Nanobody design against a Verrucomicrobiales DUF4032 domain-containing protein

The site on this DUF4032 domain-containing protein from Verrucomicrobiales posed a problem of mixed chemistry. Its helices displayed aromatic and aliphatic side chains among charged ones, so a binder had to cover greasy surface without burying charges unpaired. Every structure and every effect on binding described here was predicted by computation, not measured.

Target sequence: MPISQPPNAYAEFKAELDQILRHKWIVSEKEGKDVGFERALNEWAQNHRAEWRRHRNEKMARAKGAAAN

Starting nanobody: EVQLLESGGGLVQPGGSLRLSCAASGFTLSLFAMSWVRQAPGKGPEWVSGIAGSESITYYADSVKGRFTISRDNSKNTLYLQMNSLRAEDTAVYYCARQSQTPVSGDGFFDYRGQGTLVTVSS

Computed backbone of the complex, before any changes:
């Protein structure tokens, strides 16, 4: 189902979902089995989310400043 | 068989509140990211909010931020949308949708949605 004119907030949600899915894939490869979304989500939220959010917020702030020029 | 069933819609005055429910069957809700999408008459689908996991990974479209709250109760396998301070422009059919777990390019990829529940905000 396509979304009409998706907002920036959806792009942020999808970007974070892509990170969680990437984490799931990496860990599943290492363990030789599908570890599942719930585990990947919990590990992401516990170990990686805060740093990822900080770096992304910094990049978004720089992009807005650059666009203002 | 995956099914999503929305309920809780109805006629409400501006400034009022409604809580939408989405009962999921055929899959475990906590294993997927979920979204609410709405479609006003004659318009394309508009993403409203998304949630992943029990830890409040939540996002909102600017048009509803601060007024709507997405949540879920995994023990009931049910997704919710609490809508406060409703406005006429919130009138739409609201769908819950399951986010695809397959890596894809592009916007708005959902693999399942419900039949929708109608919310009408009118004086």
């Amino acid at each position: 189902m396509p979304i009409s004119q998706p907002p920036n907030a959806y792009a942020e949600f999808k970007a974070e979902l892509d990170q969680i899915l990437r984490h799931k894939w990496i860990v599943s490869e290492k363990e030789g089995k599908d570890v599942g979304f719930e585990r990947a989500l919990n590990e992401w939220a516990q170990n990686h989310r805060a740093e990822w959010r900080r770096h992304r917020n910094e990049k978004m702030a720089r992009a807005k400043g650059a666009a203002a020029n | 068989e995956v099914q999503l069933l929305e309920s809780g819609g109805g006629l409400v005055q501006p400034g009022g509140s409604l809580r939408l429910s989405c009962a999921a069957s055929g899959f475990t809700l906590s294993l997927f990211a979920m979204s609410w999408v709405r479609q006003a008459p004659g318009k394309g689908p508009e993403w409203v909010s998304g949630i992943a996991g029990s830890e409040s990974i939540t996002y909102y479209a600017d048009s509803v931020k601060g007024r709507f709250t997405i949540s879920r109760d995994n023990s009931k396998n049910t997704l919710y949308l609490q809508m406060n301070s409703l406005r006429a422009e919130d009138t739409a059919v609201y769908y819950c949708a399951r986010q695809s777990q397959t890596p894809v390019s592009g916007d708005g990829f959902f693999d399942y949605r419900g039949q929708g529940t109608l919310v009408t905000v009118s004086s």

Numbering is sequential along each chain and follows no antibody scheme. At the start, the binder's framework residues Val37, Pro45, Trp47 and Arg113, with Phe110 of CDR3, held the target's N-terminal region, while all three CDRs reached its helices. Each mutant was made from the best design so far, called the template, and compared with it.

1. L31N/P103I gave a far poorer predicted binder. In the template, Leu31 of CDR1 lay against target Glu38, while Pro103 of CDR3 had no stable partner. The mutant could not be placed reliably on the target, so its contacts offered no explanation.

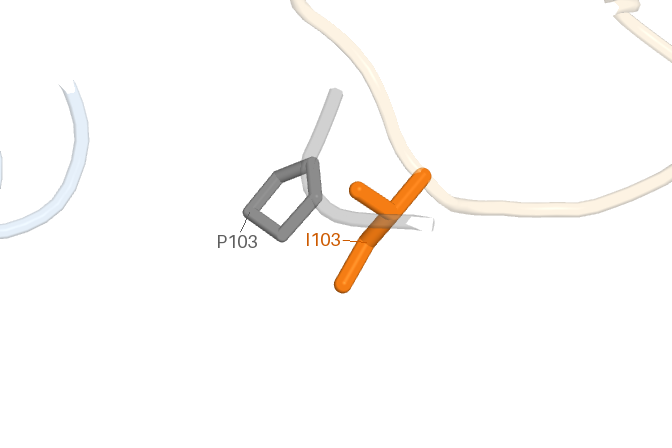
P103I laid onto the template's pose, with no target residue near enough to draw; close-ups show old side chains in gray, new ones in orange and target residues in blue. Each close-up shows one of several predicted models, with close polar atoms joined by dashes; the discussion ignores those that don't recur across predictions.

2. I51L/A52S, in CDR2, was predicted to be very harmful. Both original residues had grazed target Phe13, and Ala52 also bordered target Leu17, Phe37 and Leu41. No dependable pose emerged. A hydroxyl may have suited those nonpolar surroundings badly, although the reshaped side chain at 51 could also have mattered.

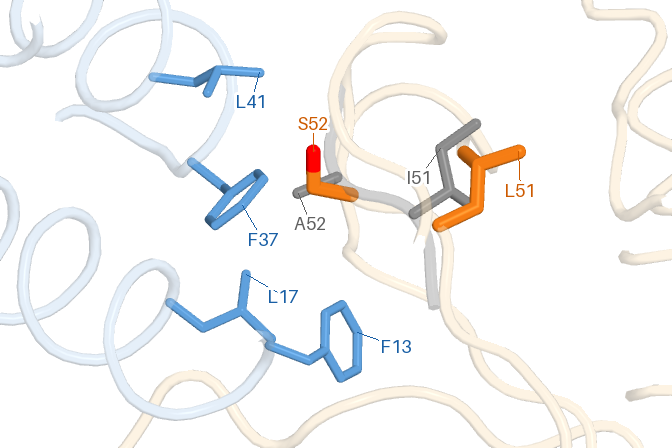
I51L/A52S with target Phe13, Leu17, Phe37 and Leu41.

3. E55A/G106D was far inferior by the score. Glu55 of CDR2 had only brushed target Ala45, and Gly106 of CDR3 made no lasting contact. Such sparse contacts did not explain why the mutant lacked a convincing pose.

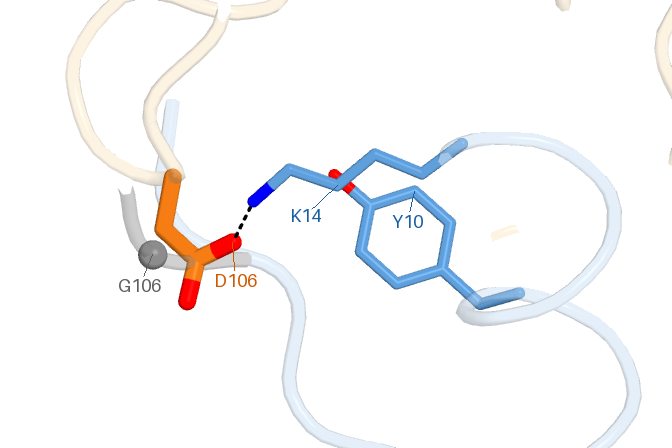
G106D with target Tyr10 and Lys14.

4. Q99I/P103I produced a better predicted binder and became the template. In CDR3, Gln99 had hydrogen-bonded to target Tyr10 and rested on target Leu17; isoleucine gave up that bond and covered both Phe13 and Leu17 of the target. Ile103 reached target Arg22, where proline had held nothing. Added hydrophobic packing plausibly helped, but neither replacement was tested alone.

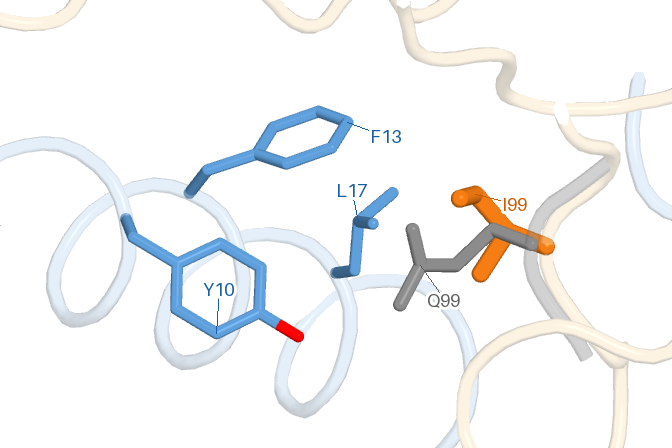
Q99I with target Tyr10, Phe13 and Leu17.

5. With L31N/S54N/S56T, predicted binding became much poorer, and the complex could not be modelled with confidence. Beforehand, binder Leu31 had met target Glu38, while in CDR2 Ser56 skimmed target Arg49 and Ser54 had no regular partner. The loss could not be assigned to any one replacement.

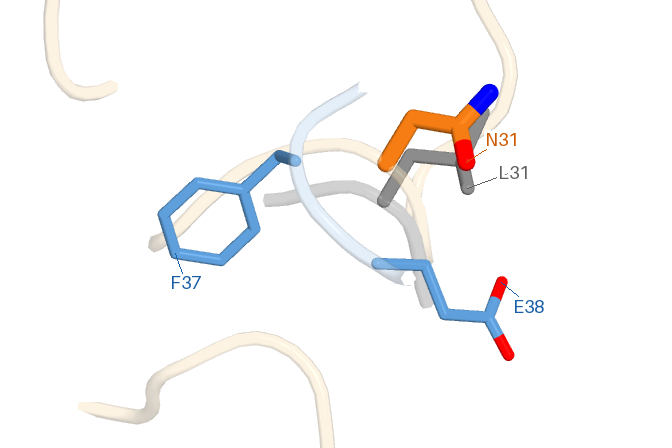
L31N with target Phe37 and Glu38.

6. E55S/I99M proved greatly inferior by the score. Binder Glu55 had no persistent contact in this template, whereas Ile99 sat on target Phe13 and Leu17. Flexible methionine may have filled that space less well than branched isoleucine, but there was no trustworthy pose to check.

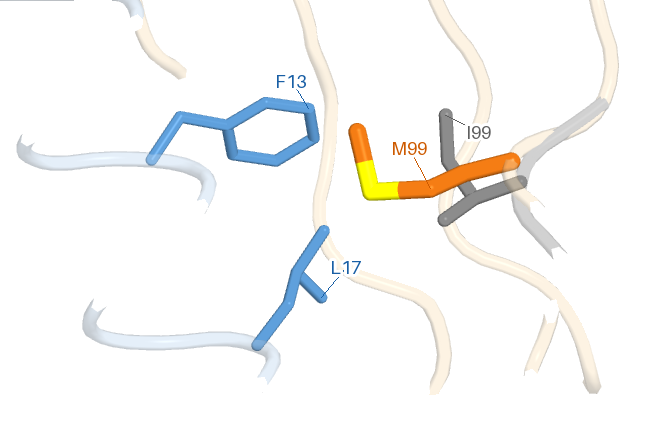
I99M laid onto the template's pose, with target Phe13 and Leu17.

7. F32Y/I57L/F110P was predicted to do severe harm, and its placement was unresolved. Binder Phe32 had lightly touched target Phe37, Ile57 had lain against target Glu16 and Arg49, and Phe110 had covered target Met1, Ile3 and Tyr10. Proline at 110 was a reasonable suspect, since it removed an aromatic ring and constrained the backbone.

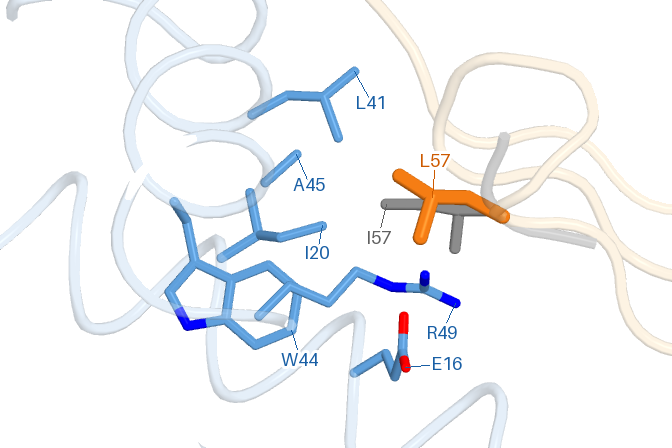
I57L with target Glu16, Ile20, Leu41, Trp44, Ala45 and Arg49.

8. L31P/F109Y made a much poorer predicted binder. Binder Pro31 kept leucine's contact with target Glu38. In CDR3, however, Phe109 had nestled among target Tyr10, Phe13, Lys14 and Leu17, and tyrosine held none of them. Neighbouring Phe110 also lost target Tyr10, although Gln101 gained a backbone hydrogen bond to target Lys24. The added hydroxyl may have been unwelcome in that largely nonpolar patch.

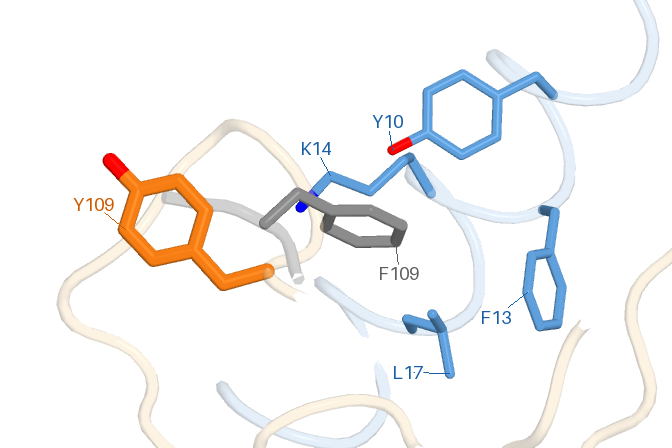
F109Y with target Tyr10, Phe13, Lys14 and Leu17.

9. L31F/I103W/D107W was far inferior to the template by the score. Binder Phe31 still met target Glu38, and position 103 shifted from target Arg22 to Leu21. Trp107 lost aspartate's faint contact with target Met1 and Pro2, while binder Phe110 parted from target Tyr10. Two bulky indoles may have distorted CDR3.

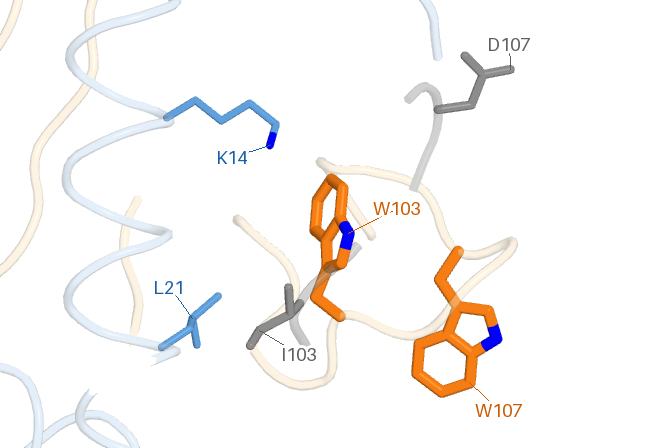
I103W/D107W with target Lys14 and Leu21, the template laid onto the mutant's pose.

10. For I99F/S100Y/D107P, the prediction was one of substantial harm. Binder Ile99 had engaged target Phe13 and Leu17, with Ser100 just reaching target Leu21 and Asp107 the target's first two residues. Crowding by the rings or stiffening by proline was conceivable, but no reliable pose distinguished them.

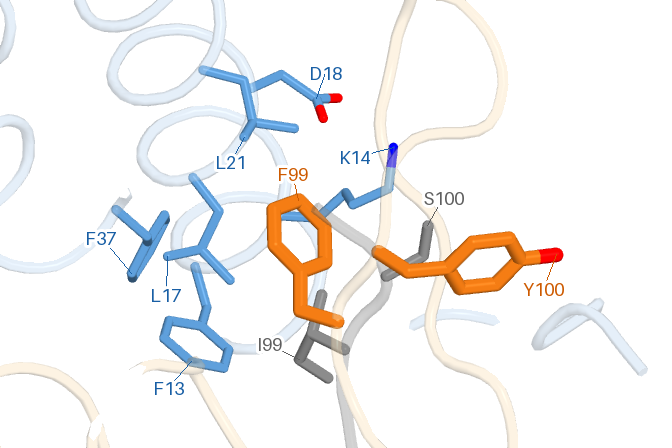
I99F/S100Y with target Phe13, Lys14, Leu17, Asp18, Leu21 and Phe37.

11. L31N/V104G/G108D was superior by the score and was carried forward as the template. Leu31 had leaned on target Glu38; asparagine only grazed it and target Phe37, while binder Ser30 gained a hydrogen bond to Glu38, arguably a better match for a carboxylate. Positions 104 and 108 had no steady contacts before or after, yet binder Gln101 and Ile103 gained packing against target Leu21, suggesting that CDR3 had resettled. Binder Ile57 lost target Glu16. L31N had also appeared in mutants 1 and 5, so it could not simply take the credit.

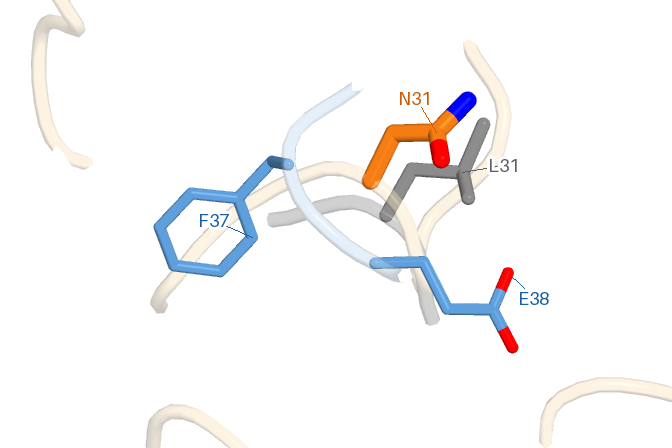
L31N with target Phe37 and Glu38.

12. A52V/A97W yielded a far poorer predicted binder. Val52 pressed on target Phe13 and Phe37, which alanine had merely bordered, and Trp97 lost alanine's slight contact with target Met1. Binder Ile103 gained target Trp25, but Val37 and Phe110 left target Met1, and Gln101 lost its hydrogen bond to target Lys24. The extra bulk may have shifted the whole binder.

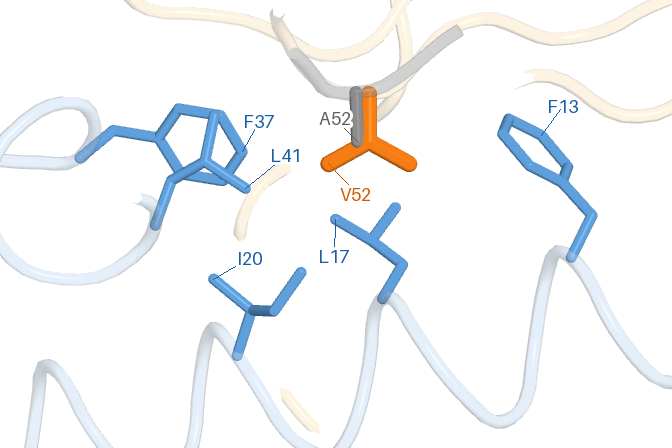
A52V with target Phe13, Leu17, Ile20, Phe37 and Leu41.

13. N31L/T58I/I99M was predicted to be harmful. Leu31 again lay on target Glu38, and binder Ser30's hydrogen bond disappeared. Position 58 stayed out of contact. Met99 kept target Phe13 and Leu17, but binder Phe109 lost target Tyr10 and Phe13, perhaps disturbed by the longer side chain. New contacts from binder Ile57 to target Phe13 and Glu16, and a hydrogen bond from binder Asp108 to the backbone of target Met1, did not compensate.

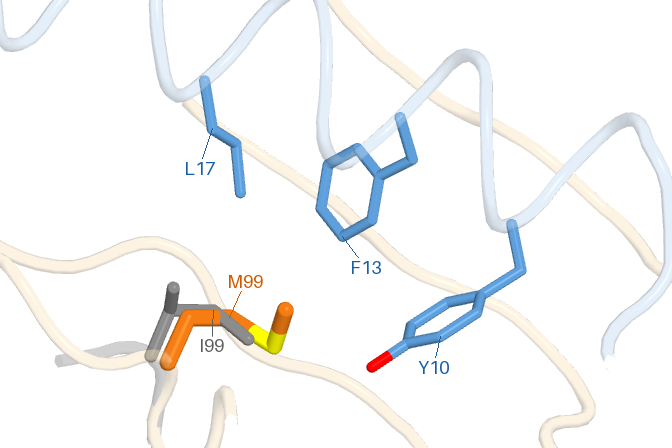
I99M with target Tyr10, Phe13 and Leu17.

14. N31V/G53Q came out markedly inferior by the score. Val31 packed against target Phe37, which asparagine had only skimmed. Gln53 covered target Phe37 and Leu41, where glycine had scarcely reached the latter. Binder Ser54 and Ile57 also gained packing, but the hydrogen bonds from Ser30 to target Glu38 and from Gln101 to target Lys24 vanished. Those bonds may have been worth more than the added surface.

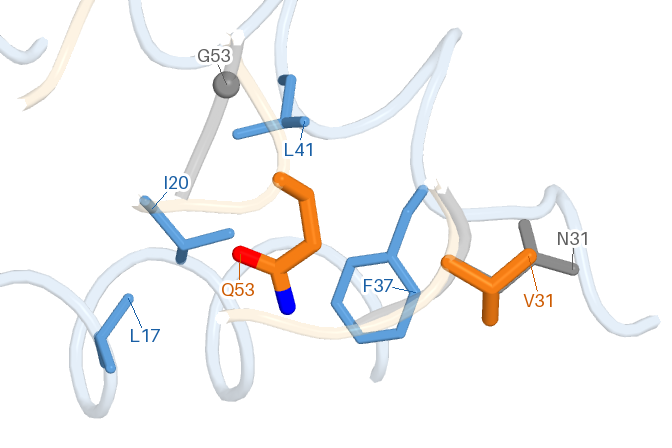
N31V/G53Q with target Leu17, Ile20, Phe37 and Leu41, the template laid onto the mutant's pose.

15. F32I/Q101V/F110I was a much poorer predicted binder. Position 32 remained at the fringe of target Phe37. Val101 kept target Leu21 and traded Phe37 for Leu17, but its side chain could not hydrogen-bond to target Lys24. Ile110 retained target Ile3 and Tyr10 without Met1. Binder Ala33, Ala52 and Ile57 gained contacts while Ser30, Val37 and Phe109 lost some, so the cause may have been distributed.

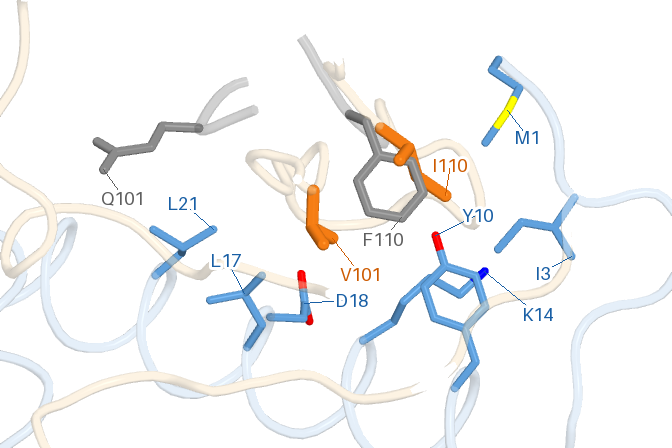
Q101V/F110I with target Met1, Ile3, Tyr10, Leu17 and Leu21 among the residues drawn, the template laid onto the mutant's pose.

16. S30T/F109Y/F110W was inferior by the score. Thr30 preserved serine's hydrogen bond to target Glu38. Tyr109 kept target Lys14 and bonded to Asp18, but left the target's Tyr10, Phe13 and Leu17. Trp110 held target Met1 and Ile3 while losing Tyr10. As in mutant 8, tyrosine at 109 coincided with lost aromatic packing, which a new polar contact apparently did not repay.

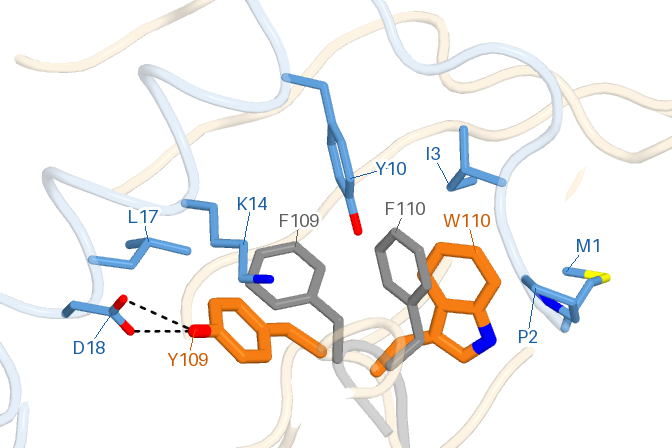
F109Y/F110W with target Met1, Pro2, Ile3, Tyr10, Lys14, Leu17 and Asp18.

The best design was mutant 11, carrying L31N/Q99I/P103I/V104G/G108D relative to the start. It was a far better predicted binder than the starting nanobody, and its interface was modelled with moderate confidence.

Final sequence: EVQLLESGGGLVQPGGSLRLSCAASGFTLSNFAMSWVRQAPGKGPEWVSGIAGSESITYYADSVKGRFTISRDNSKNTLYLQMNSLRAEDTAVYYCARISQTIGSGDDFFDYRGQGTLVTVSS

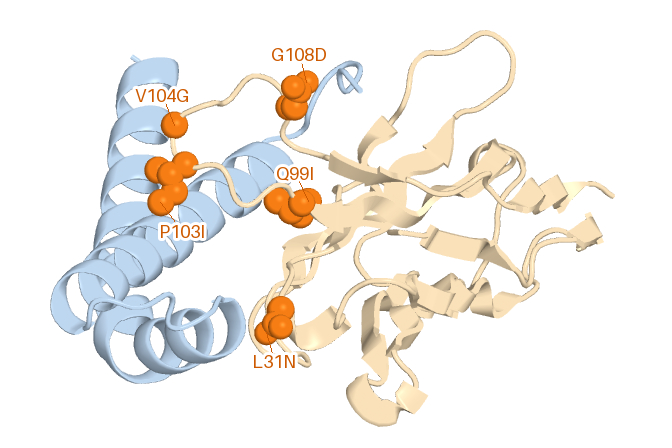
The whole final complex, with the target pale blue, the binder pale orange and the side chains that differ from the start as orange spheres.

The predictions favored a hydrophobic centre: binder Ile99 and Phe109 over target Phe13 and Leu17, Ile103 on target Leu21 and Arg22, and Phe110 on target Met1, Ile3 and Tyr10. Binder Val37, Pro45 and Trp47 also held the target's N-terminal region, though they were never varied.

Around that centre, they favored polar partners for charged residues: binder Ser30 for target Glu38, Gln101 for target Lys24, and the unvaried Tyr59 for target Glu16 and Arg53. They disfavored mutants with tyrosine at 109, methionine or phenylalanine at 99, larger residues at 52 or 53, or replacements of Phe110, and those that gained packing at the expense of the Glu38 or Lys24 bonds. Because every mutant combined replacements, these preferences remained inferences.